# Side-chain swaps in an antibody Fv against RsxG

Target, the electron transport complex subunit RsxG from Gammaproteobacteria: AYLATKNGEPTAIAIESIAPDGYNGEIKVITGIDNQGNILGTRVLSHQETPGLGDKIDLRVTDWILSFTGKQVTENNWNSWKVRKDGGDFDQFTGATITPRAVVKVVRNTV

Starting Fv, with VH and VL each numbered sequentially: VH: QVQLVQSGAEVKKPGASVKVSCKASGYTFLNDAIHWVRQAPGQGLEWIGKIDPLFGETHFNQKFEDRATLTVDRSTSTVYMELSSLRSEDTAVYYCAKVAHMFLGYWGQGTTVTVSS VL: DIQMTQSPSSLSASVGDRVTITCRTSGNIYGSLAWYQQKPGKAPKLLIYNADTLLDAVPSRFSGSGSGTDYTLTISSLQPEDFATYYCQHNVRLPYTFGGGTKVEIK

Modelled complex:
Amino acid sequence: AYLATKNGEPTAIAIESIAPDGYNGEIKVITGIDNQGNILGTRVLSHQETPGLGDKIDLRVTDWILSFTGKQVTENNWNSWKVRKDGGDFDQFTGATITPRAVVKVVRNTV
Amino acid sequence: QVQLVQSGAEVKKPGASVKVSCKASGYTFLNDAIHWVRQAPGQGLEWIGKIDPLFGETHFNQKFEDRATLTVDRSTSTVYMELSSLRSEDTAVYYCAKVAHMFLGYWGQGTTVTVSS
Amino acid sequence: DIQMTQSPSSLSASVGDRVTITCRTSGNIYGSLAWYQQKPGKAPKLLIYNADTLLDAVPSRFSGSGSGTDYTLTISSLQPEDFATYYCQHNVRLPYTFGGGTKVEIK
Repeated sequence: AYLATKNGEPTAIAIESIAPDGYNGEIKVITGIDNQGNILGTRVLSHQETPGLGDKIDLRVTDWILSFTGKQVTENNWNSWKVRKDGGDFDQFTGATITPRAVVKVVRNTV
Repeated sequence: QVQLVQSGAEVKKPGASVKVSCKASGYTFLNDAIHWVRQAPGQGLEWIGKIDPLFGETHFNQKFEDRATLTVDRSTSTVYMELSSLRSEDTAVYYCAKVAHMFLGYWGQGTTVTVSS
Repeated sequence: DIQMTQSPSSLSASVGDRVTITCRTSGNIYGSLAWYQQKPGKAPKLLIYNADTLLDAVPSRFSGSGSGTDYTLTISSLQPEDFATYYCQHNVRLPYTFGGGTKVEIK
């Protein structure tokens, strides 16, 4: 975890986490969270997902990873933290549901 | 409702630079990237690049990488696209756009850039 | 870069006709294809994403299909307001590329 401060006061934390259940193995993610629990940003640090399918988690491919910015996880919205195929609010990819499911789950659990 | 409002038409000479603005509203500016696409007269569409305004991270079509610059002014929710070393072939309408469902769902009105002597 | 080849480059049709536009790609894009409509002097408008999913407010006479490297846009009963140029586009990797466009003219 990495701590951010402003004028000497803690304002945010950056957490590295691992989704063990990617299609082709582990997906390493970093998530920035403010002191109110809002996600400041999320990025994929490493993955081995298939080009053209699951690699859409990478900002070098699509903007999908930006869909977490500005969101919170609460008791009231926990069940919305799934891909749309599973009844949640996050897009899955054409032909690839396992990869985005794994990333949504790890981000939800980190915050 | 998402709106992207671009700066007005520009006339430039070969060798000059042009800077086109794109002011975003109707969503949280820092939460999404802005893409740039151009269209020469009577021609198809060409993707130039994108910027993530949160961190300023950019990605470019290799064709433009050495001449295009994308920047952001977070205080005004505005992205700028600058193209340097202009040629007559750069005459085009330049669009900014924001994704919907990972495709370009919201577009600015376009900015005509004319490069002539 | 993935090349996108549209055909035909232009066509003329009558109101009520069925119109089919094709987009062929140089590599598999796994259904990650959008169709755009552009009227003269206007920005492109996204009609269809992920090959076959219509955006809200897009009339049901528009449909998309295809897989792999071959995709089609169909207008089942052409209307006067469908005069436009249509573009396909992929998002499987950067740079995104567009087809060359298909201009649809109403007789």

All structures and binding effects described here are computed predictions, not measurements.

## Candidate 1: VH N31H + VL L94I

For this variant, binding to the target probably deteriorates sharply. In the parent sequence, VH N31 lies against target T69 and hydrogen-bonds to its backbone, while VL L94 rests on target R60. The variant cannot be placed reliably, so we have no new contacts to inspect, and this pair alone cannot tell us which swap matters.

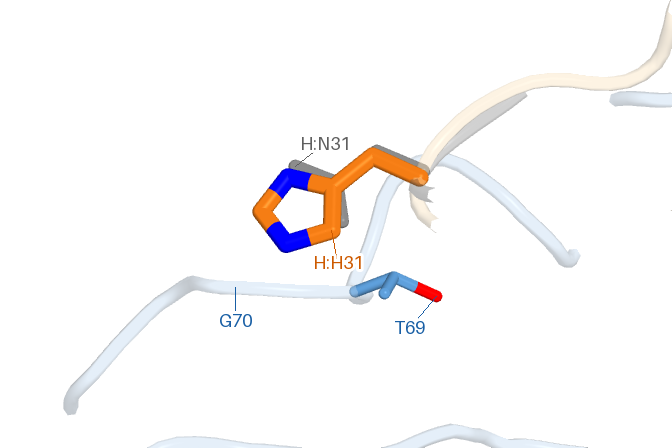
VH N31H beside target T69 and G70, with the old side chain in gray, the new one in orange and target residues in blue. Dashes in these pictures mark polar contacts in a single prediction; a bond that most other predictions lack is treated as absent in the text.

## Candidate 2: VL L94I

With VL L94I alone, predicted affinity falls far below that of the parent sequence. The leucine's contact with target R60 gives way to an uncertain binding mode. Isoleucine is just as large and nonpolar but branches closer to the backbone, so this CDR-L3 site appears sensitive to shape. This swap could by itself account for candidate 1.

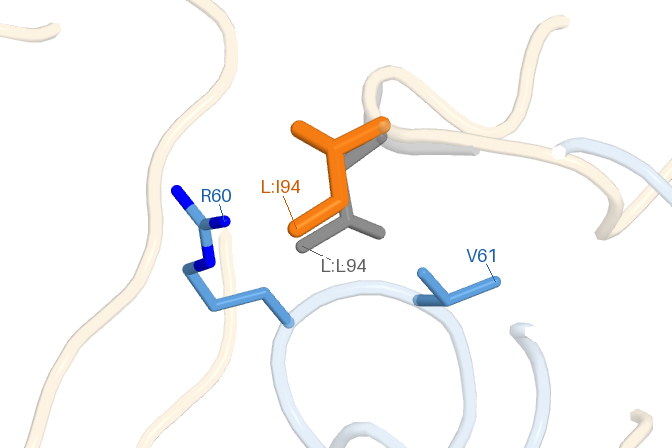
VL L94I beside target R60 and V61.

## Candidate 3: VH D32N + VH D52V

After these swaps, computed affinity is about the same, and the parent sequence stays. VH position 32 grazes target L66 with either side chain. VH D52 gives up its salt bridge to target R43, and the valine settles against target L59 and L66. The hydrogen bond from VH N31 to target T69 and the contact of VH F55 with target R43 also disappear. New hydrophobic packing may offset these losses.

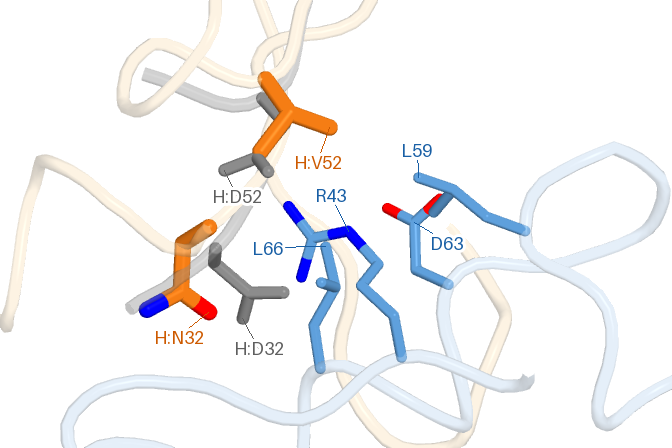
VH D52V and VH D32N with target R43, L59, D63 and L66.

## Candidate 4: VH D32Y

VH D32Y is predicted to weaken affinity greatly. The aspartate only brushes target L66, yet with tyrosine no dependable complex emerges. Since the similarly sized asparagine is tolerated in candidate 3, I suspect the ring is too bulky for this part of CDR-H1.

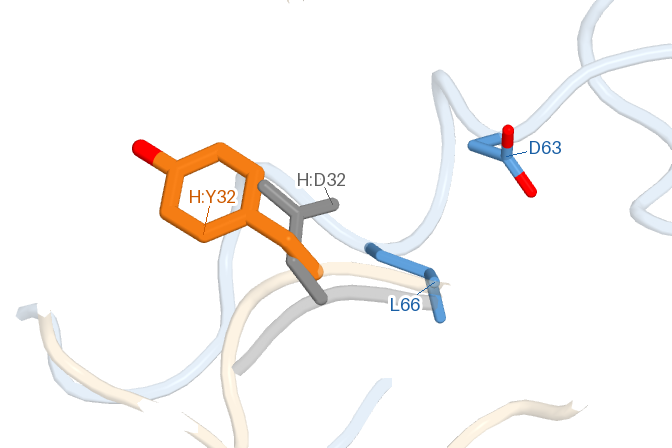
VH D32Y near target D63 and L66.

## Candidate 5: VH K50E + VL Y96Q

This pair probably impairs binding severely. VH K50 forms a salt bridge with target D63 and a hydrogen bond to the backbone of target L59, while VL Y96 bonds to the backbone of target V61. Glutamate would set one acid against another, and glutamine may not reach as far as tyrosine. Either could be costly, but the swaps are not separated and the variant's placement is uncertain.

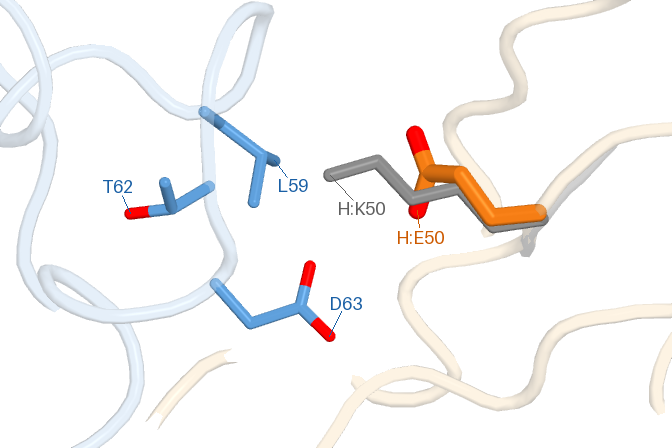
VH K50E laid onto the parent sequence's pose, with target L59, T62 and D63.

## Candidate 6: VH L54G + VL S32Y

With these swaps applied, binding is expected to weaken greatly. VH L54 skims target L40, G41 and T69, and VL S32 hydrogen-bonds to target K56. Glycine could loosen CDR-H2, and tyrosine could crowd a site that suits a small hydroxyl side chain. Without a trustworthy model of the variant, both remain conjecture.

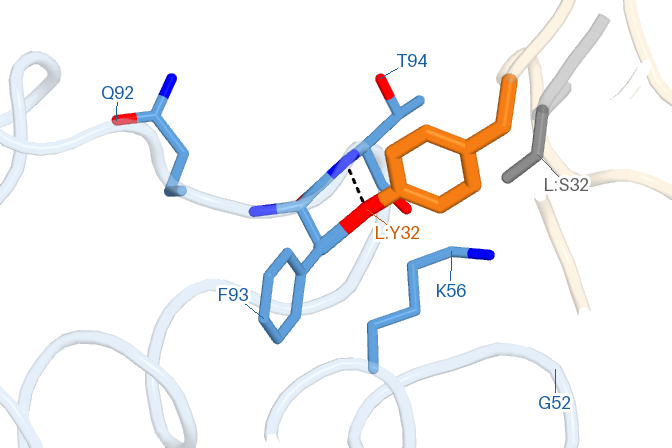
VL S32Y with target G52, K56, Q92, F93 and T94.

## Candidate 7: VH A33M

For the VH A33M variant, binding probably deteriorates, though less drastically. The alanine's methyl group sits just within reach of target D63 and L66, and the methionine variant finds no convincing fit. Light contact need not mean spare room: the longer side chain may have nowhere to go.

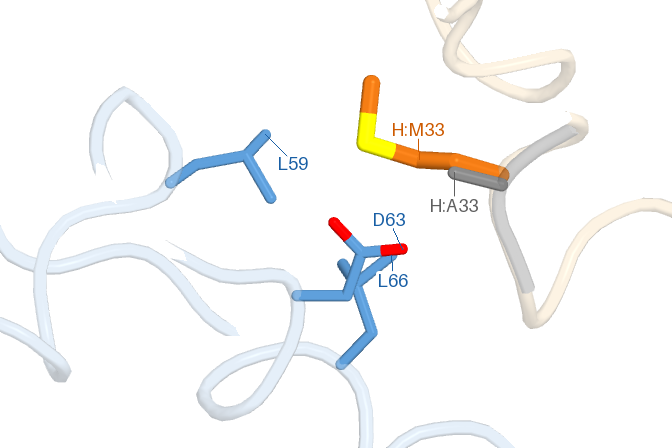
VH A33M near target L59, D63 and L66.

## Candidate 8: VH L30Y + VL Y96W

Here predicted affinity falls steeply relative to the parent sequence. VH L30 makes only glancing contact with target T69, whereas VL Y96 hydrogen-bonds to the backbone of target V61. Tryptophan removes the hydroxyl and enlarges the ring, a plausible cost, but the new geometry is unresolved and the VH swap may contribute.

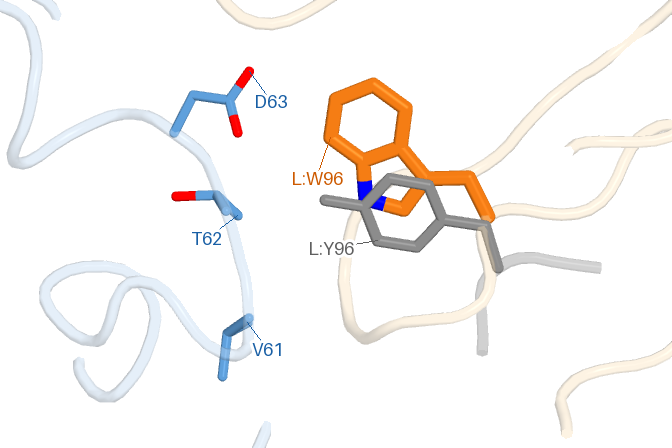
VL Y96W beside target V61, T62 and D63.

## Candidate 9: VH F55W + VL Y30F

After these aromatic swaps, modelled affinity is much lower. VH F55 lies against target R43, and VL Y30 covers target G52 and L53. One swap enlarges a ring and the other removes a hydroxyl. Both look conservative, yet the variant has no well-defined orientation on the target, and the contacts do not reveal why.

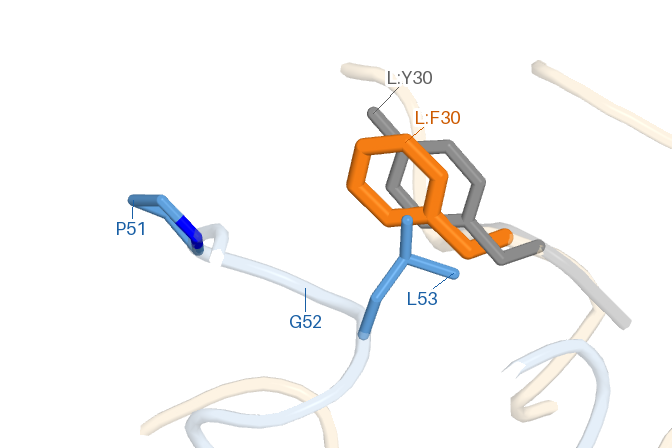
VL Y30F beside target P51, G52 and L53.

## Candidate 10: VL Y30N + VL L94I

This pair is predicted to weaken affinity severely. Asparagine removes the ring that covers target G52 and L53, and isoleucine alters the side chain facing target R60. No credible complex results. Because VL L94I is so damaging alone, we learn little about VL Y30N.

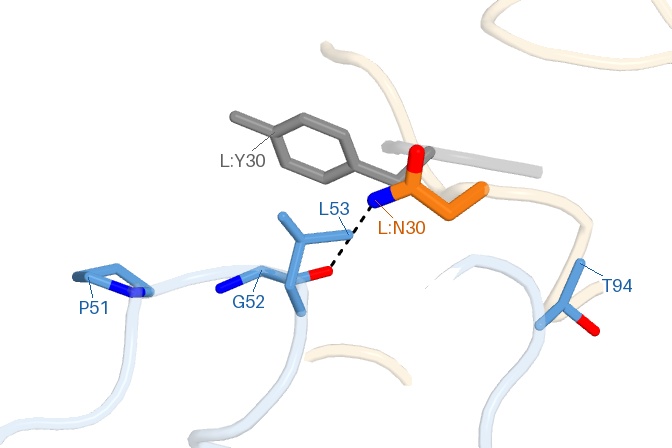
VL Y30N with target P51, G52, L53 and T94.

## Candidate 11: VH M102L

VH M102L probably makes little difference to binding and is not carried forward. Leucine nestles against target W64 and F93, as methionine does. This aromatic patch seems to accept either nonpolar side chain from CDR-H3.

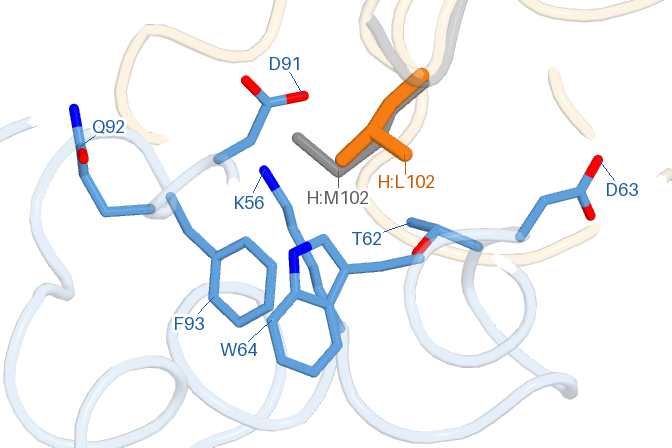
VH M102L among target residues including T62, W64 and F93.

## Candidate 12: VH T58K

When VH T58K is applied, binding is expected to strengthen, and this becomes the parent sequence. Neither threonine nor lysine keeps a consistent contact with the target, so contacts do not explain the gain. An indirect effect on CDR-H2 is possible, since the flanking VH E57 and VH H59 both meet the target.

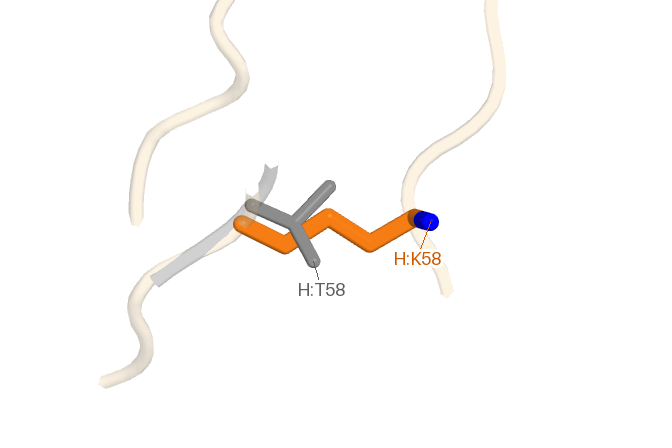
VH T58K, with no target residue close enough to draw.

## Candidate 13: VH N31H + VH V99A

For this variant, binding probably improves, and both swaps join VH T58K in the parent sequence. VH H31 leans on target T69 as the asparagine does, and VH A99 keeps the valine's contact with target D63. The partners are unchanged, so the gain may reflect a subtler fit, from a broader ring at one site or less bulk at the other. Neither swap can take sole credit, but the result supports VL L94I as the problem in candidate 1.

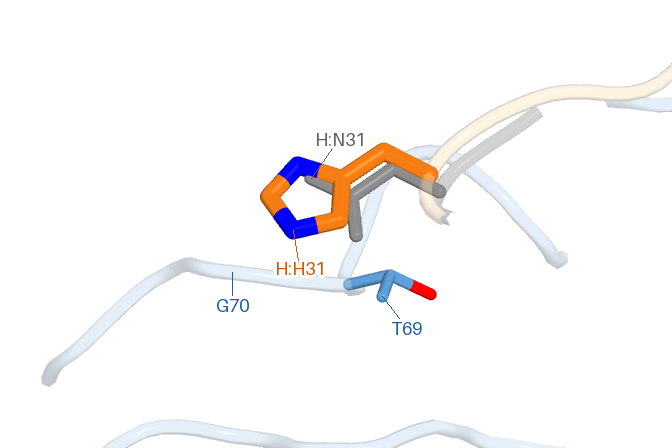
VH N31H next to target T69 and G70.

## Candidate 14: VH D32Y + VL L94I

With this pair, computed affinity drops far below that of the new parent sequence. VH D32 now sits near target D63, so removing its negative charge might seem helpful, while VL L94 still rests on target R60. The variant, however, cannot be positioned with confidence. Each swap is harmful alone in the starting sequence, and the intervening gains do not rescue the combination.

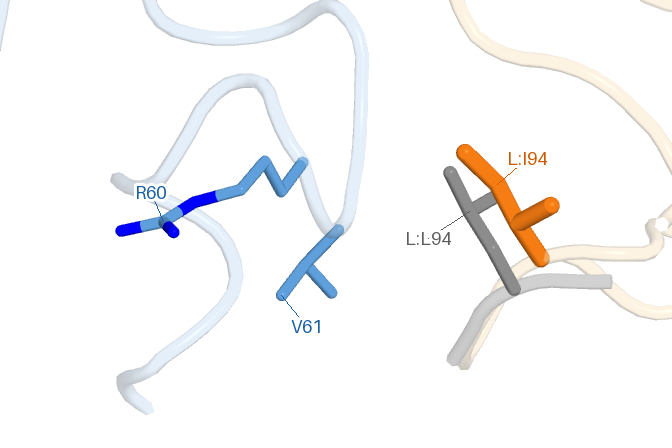
VL L94I next to target R60 and V61.

## Candidate 15: VH L30N + VL L94I

After these swaps, predicted affinity is far lower. VH L30 has no persistent target contact in the parent sequence, whereas VL L94 meets target R60. As in every candidate carrying this isoleucine, the binding mode becomes uncertain, making the VL swap the likely cause.

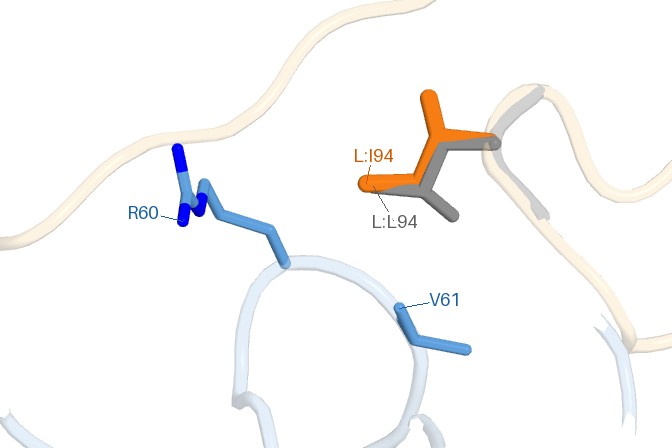
VL L94I with target R60 and V61.

## Candidate 16: VH L30N + VH L104F

This pair is predicted to leave affinity roughly as it is, and neither swap is kept. VH N30 just reaches target T69, VH position 104 makes no lasting target contact with either side chain, and VH A99 loses touch with target D63. That VH L30N is tolerated here again points to VL L94I in candidate 15.

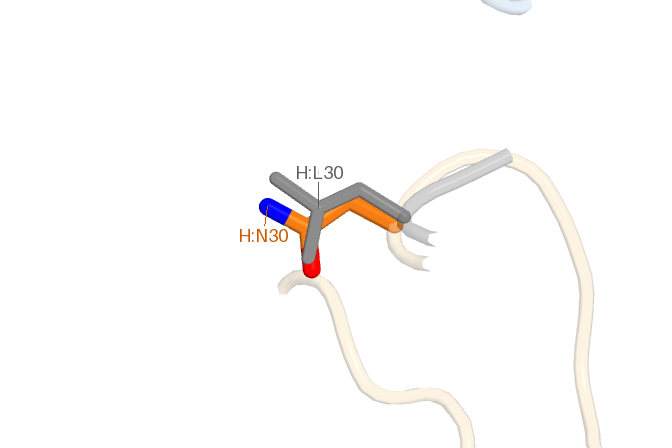
VH L30N, with no target residue near enough to show.

## Candidate 17: VH D52A + VH L104F

These swaps probably improve binding, and both are kept. VH A52 exchanges the salt bridge to target R43 for light contacts with target R43, L59 and L66. VH F104 still has no regular partner on the target, and VH A99 again loses target D63.

Together with candidate 3, this suggests that the VH D52 salt bridge is dispensable, perhaps because VH E57 also pairs with target R43 and a charge is costly to bury beside leucines. VH L104F brings no gain in candidate 16, which hints at the alanine, but neither swap is tested alone.

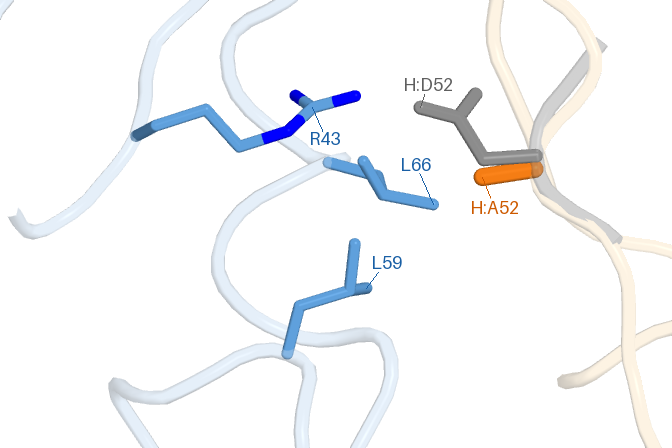
VH D52A with target R43, L59 and L66.

## The resulting design and what RsxG wants

Candidate 17 is the best overall, carrying VH N31H + D52A + T58K + V99A + L104F with VL unchanged. It is predicted to bind far better than the start, with moderate confidence in its modelled interface.

Final sequence: VH: QVQLVQSGAEVKKPGASVKVSCKASGYTFLHDAIHWVRQAPGQGLEWIGKIAPLFGEKHFNQKFEDRATLTVDRSTSTVYMELSSLRSEDTAVYYCAKAAHMFFGYWGQGTTVTVSS VL: DIQMTQSPSSLSASVGDRVTITCRTSGNIYGSLAWYQQKPGKAPKLLIYNADTLLDAVPSRFSGSGSGTDYTLTISSLQPEDFATYYCQHNVRLPYTFGGGTKVEIK

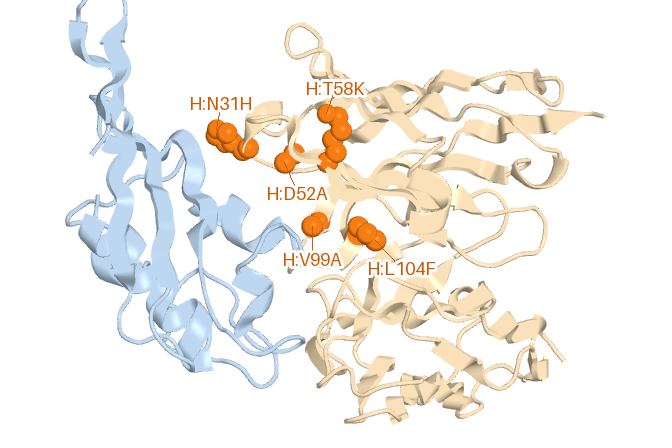
The whole final complex, with the target in pale blue, the binder in pale orange and side chains that differ from the start as orange spheres.

The predictions favor a polar core directed at target residues L59 to D63. Target D63 takes a positive charge from VH K50 and a hydrogen bond from VH H35, while VH K50 and VL Y96 bond to the target backbone at L59 and V61, respectively. Alongside, VH H59 covers target L59 and R60, and VL L94 meets target R60, where leucine is strongly preferred over isoleucine.

Around that core, the favored design offers target R43 an acid and a ring, VH E57 and VH F55, with a small nonpolar residue acceptable at VH 52. Target W64 and F93 take methionine or leucine at VH 102, and VH H101 hydrogen-bonds to target D91. The rings of VH H31 and VL Y30 cover target T69 and target G52 and L53, respectively. The small, polar VL S32 bonds to target K56 and T94, with VL N50 and the VL Y30 backbone also engaging that threonine.

The clearest things to avoid are isoleucine at VL 94 and bulky replacements at VH 32 and VH 33. Reversing the charge of VH K50, enlarging VL S32, trimming VH L54 or changing the interface aromatics also looks risky, although that evidence comes only from paired swaps. The predicted gains come from keeping the polar core and adjusting its surroundings: lysine at VH 58, histidine at VH 31 together with alanine at VH 99, and alanine at VH 52 together with phenylalanine at VH 104.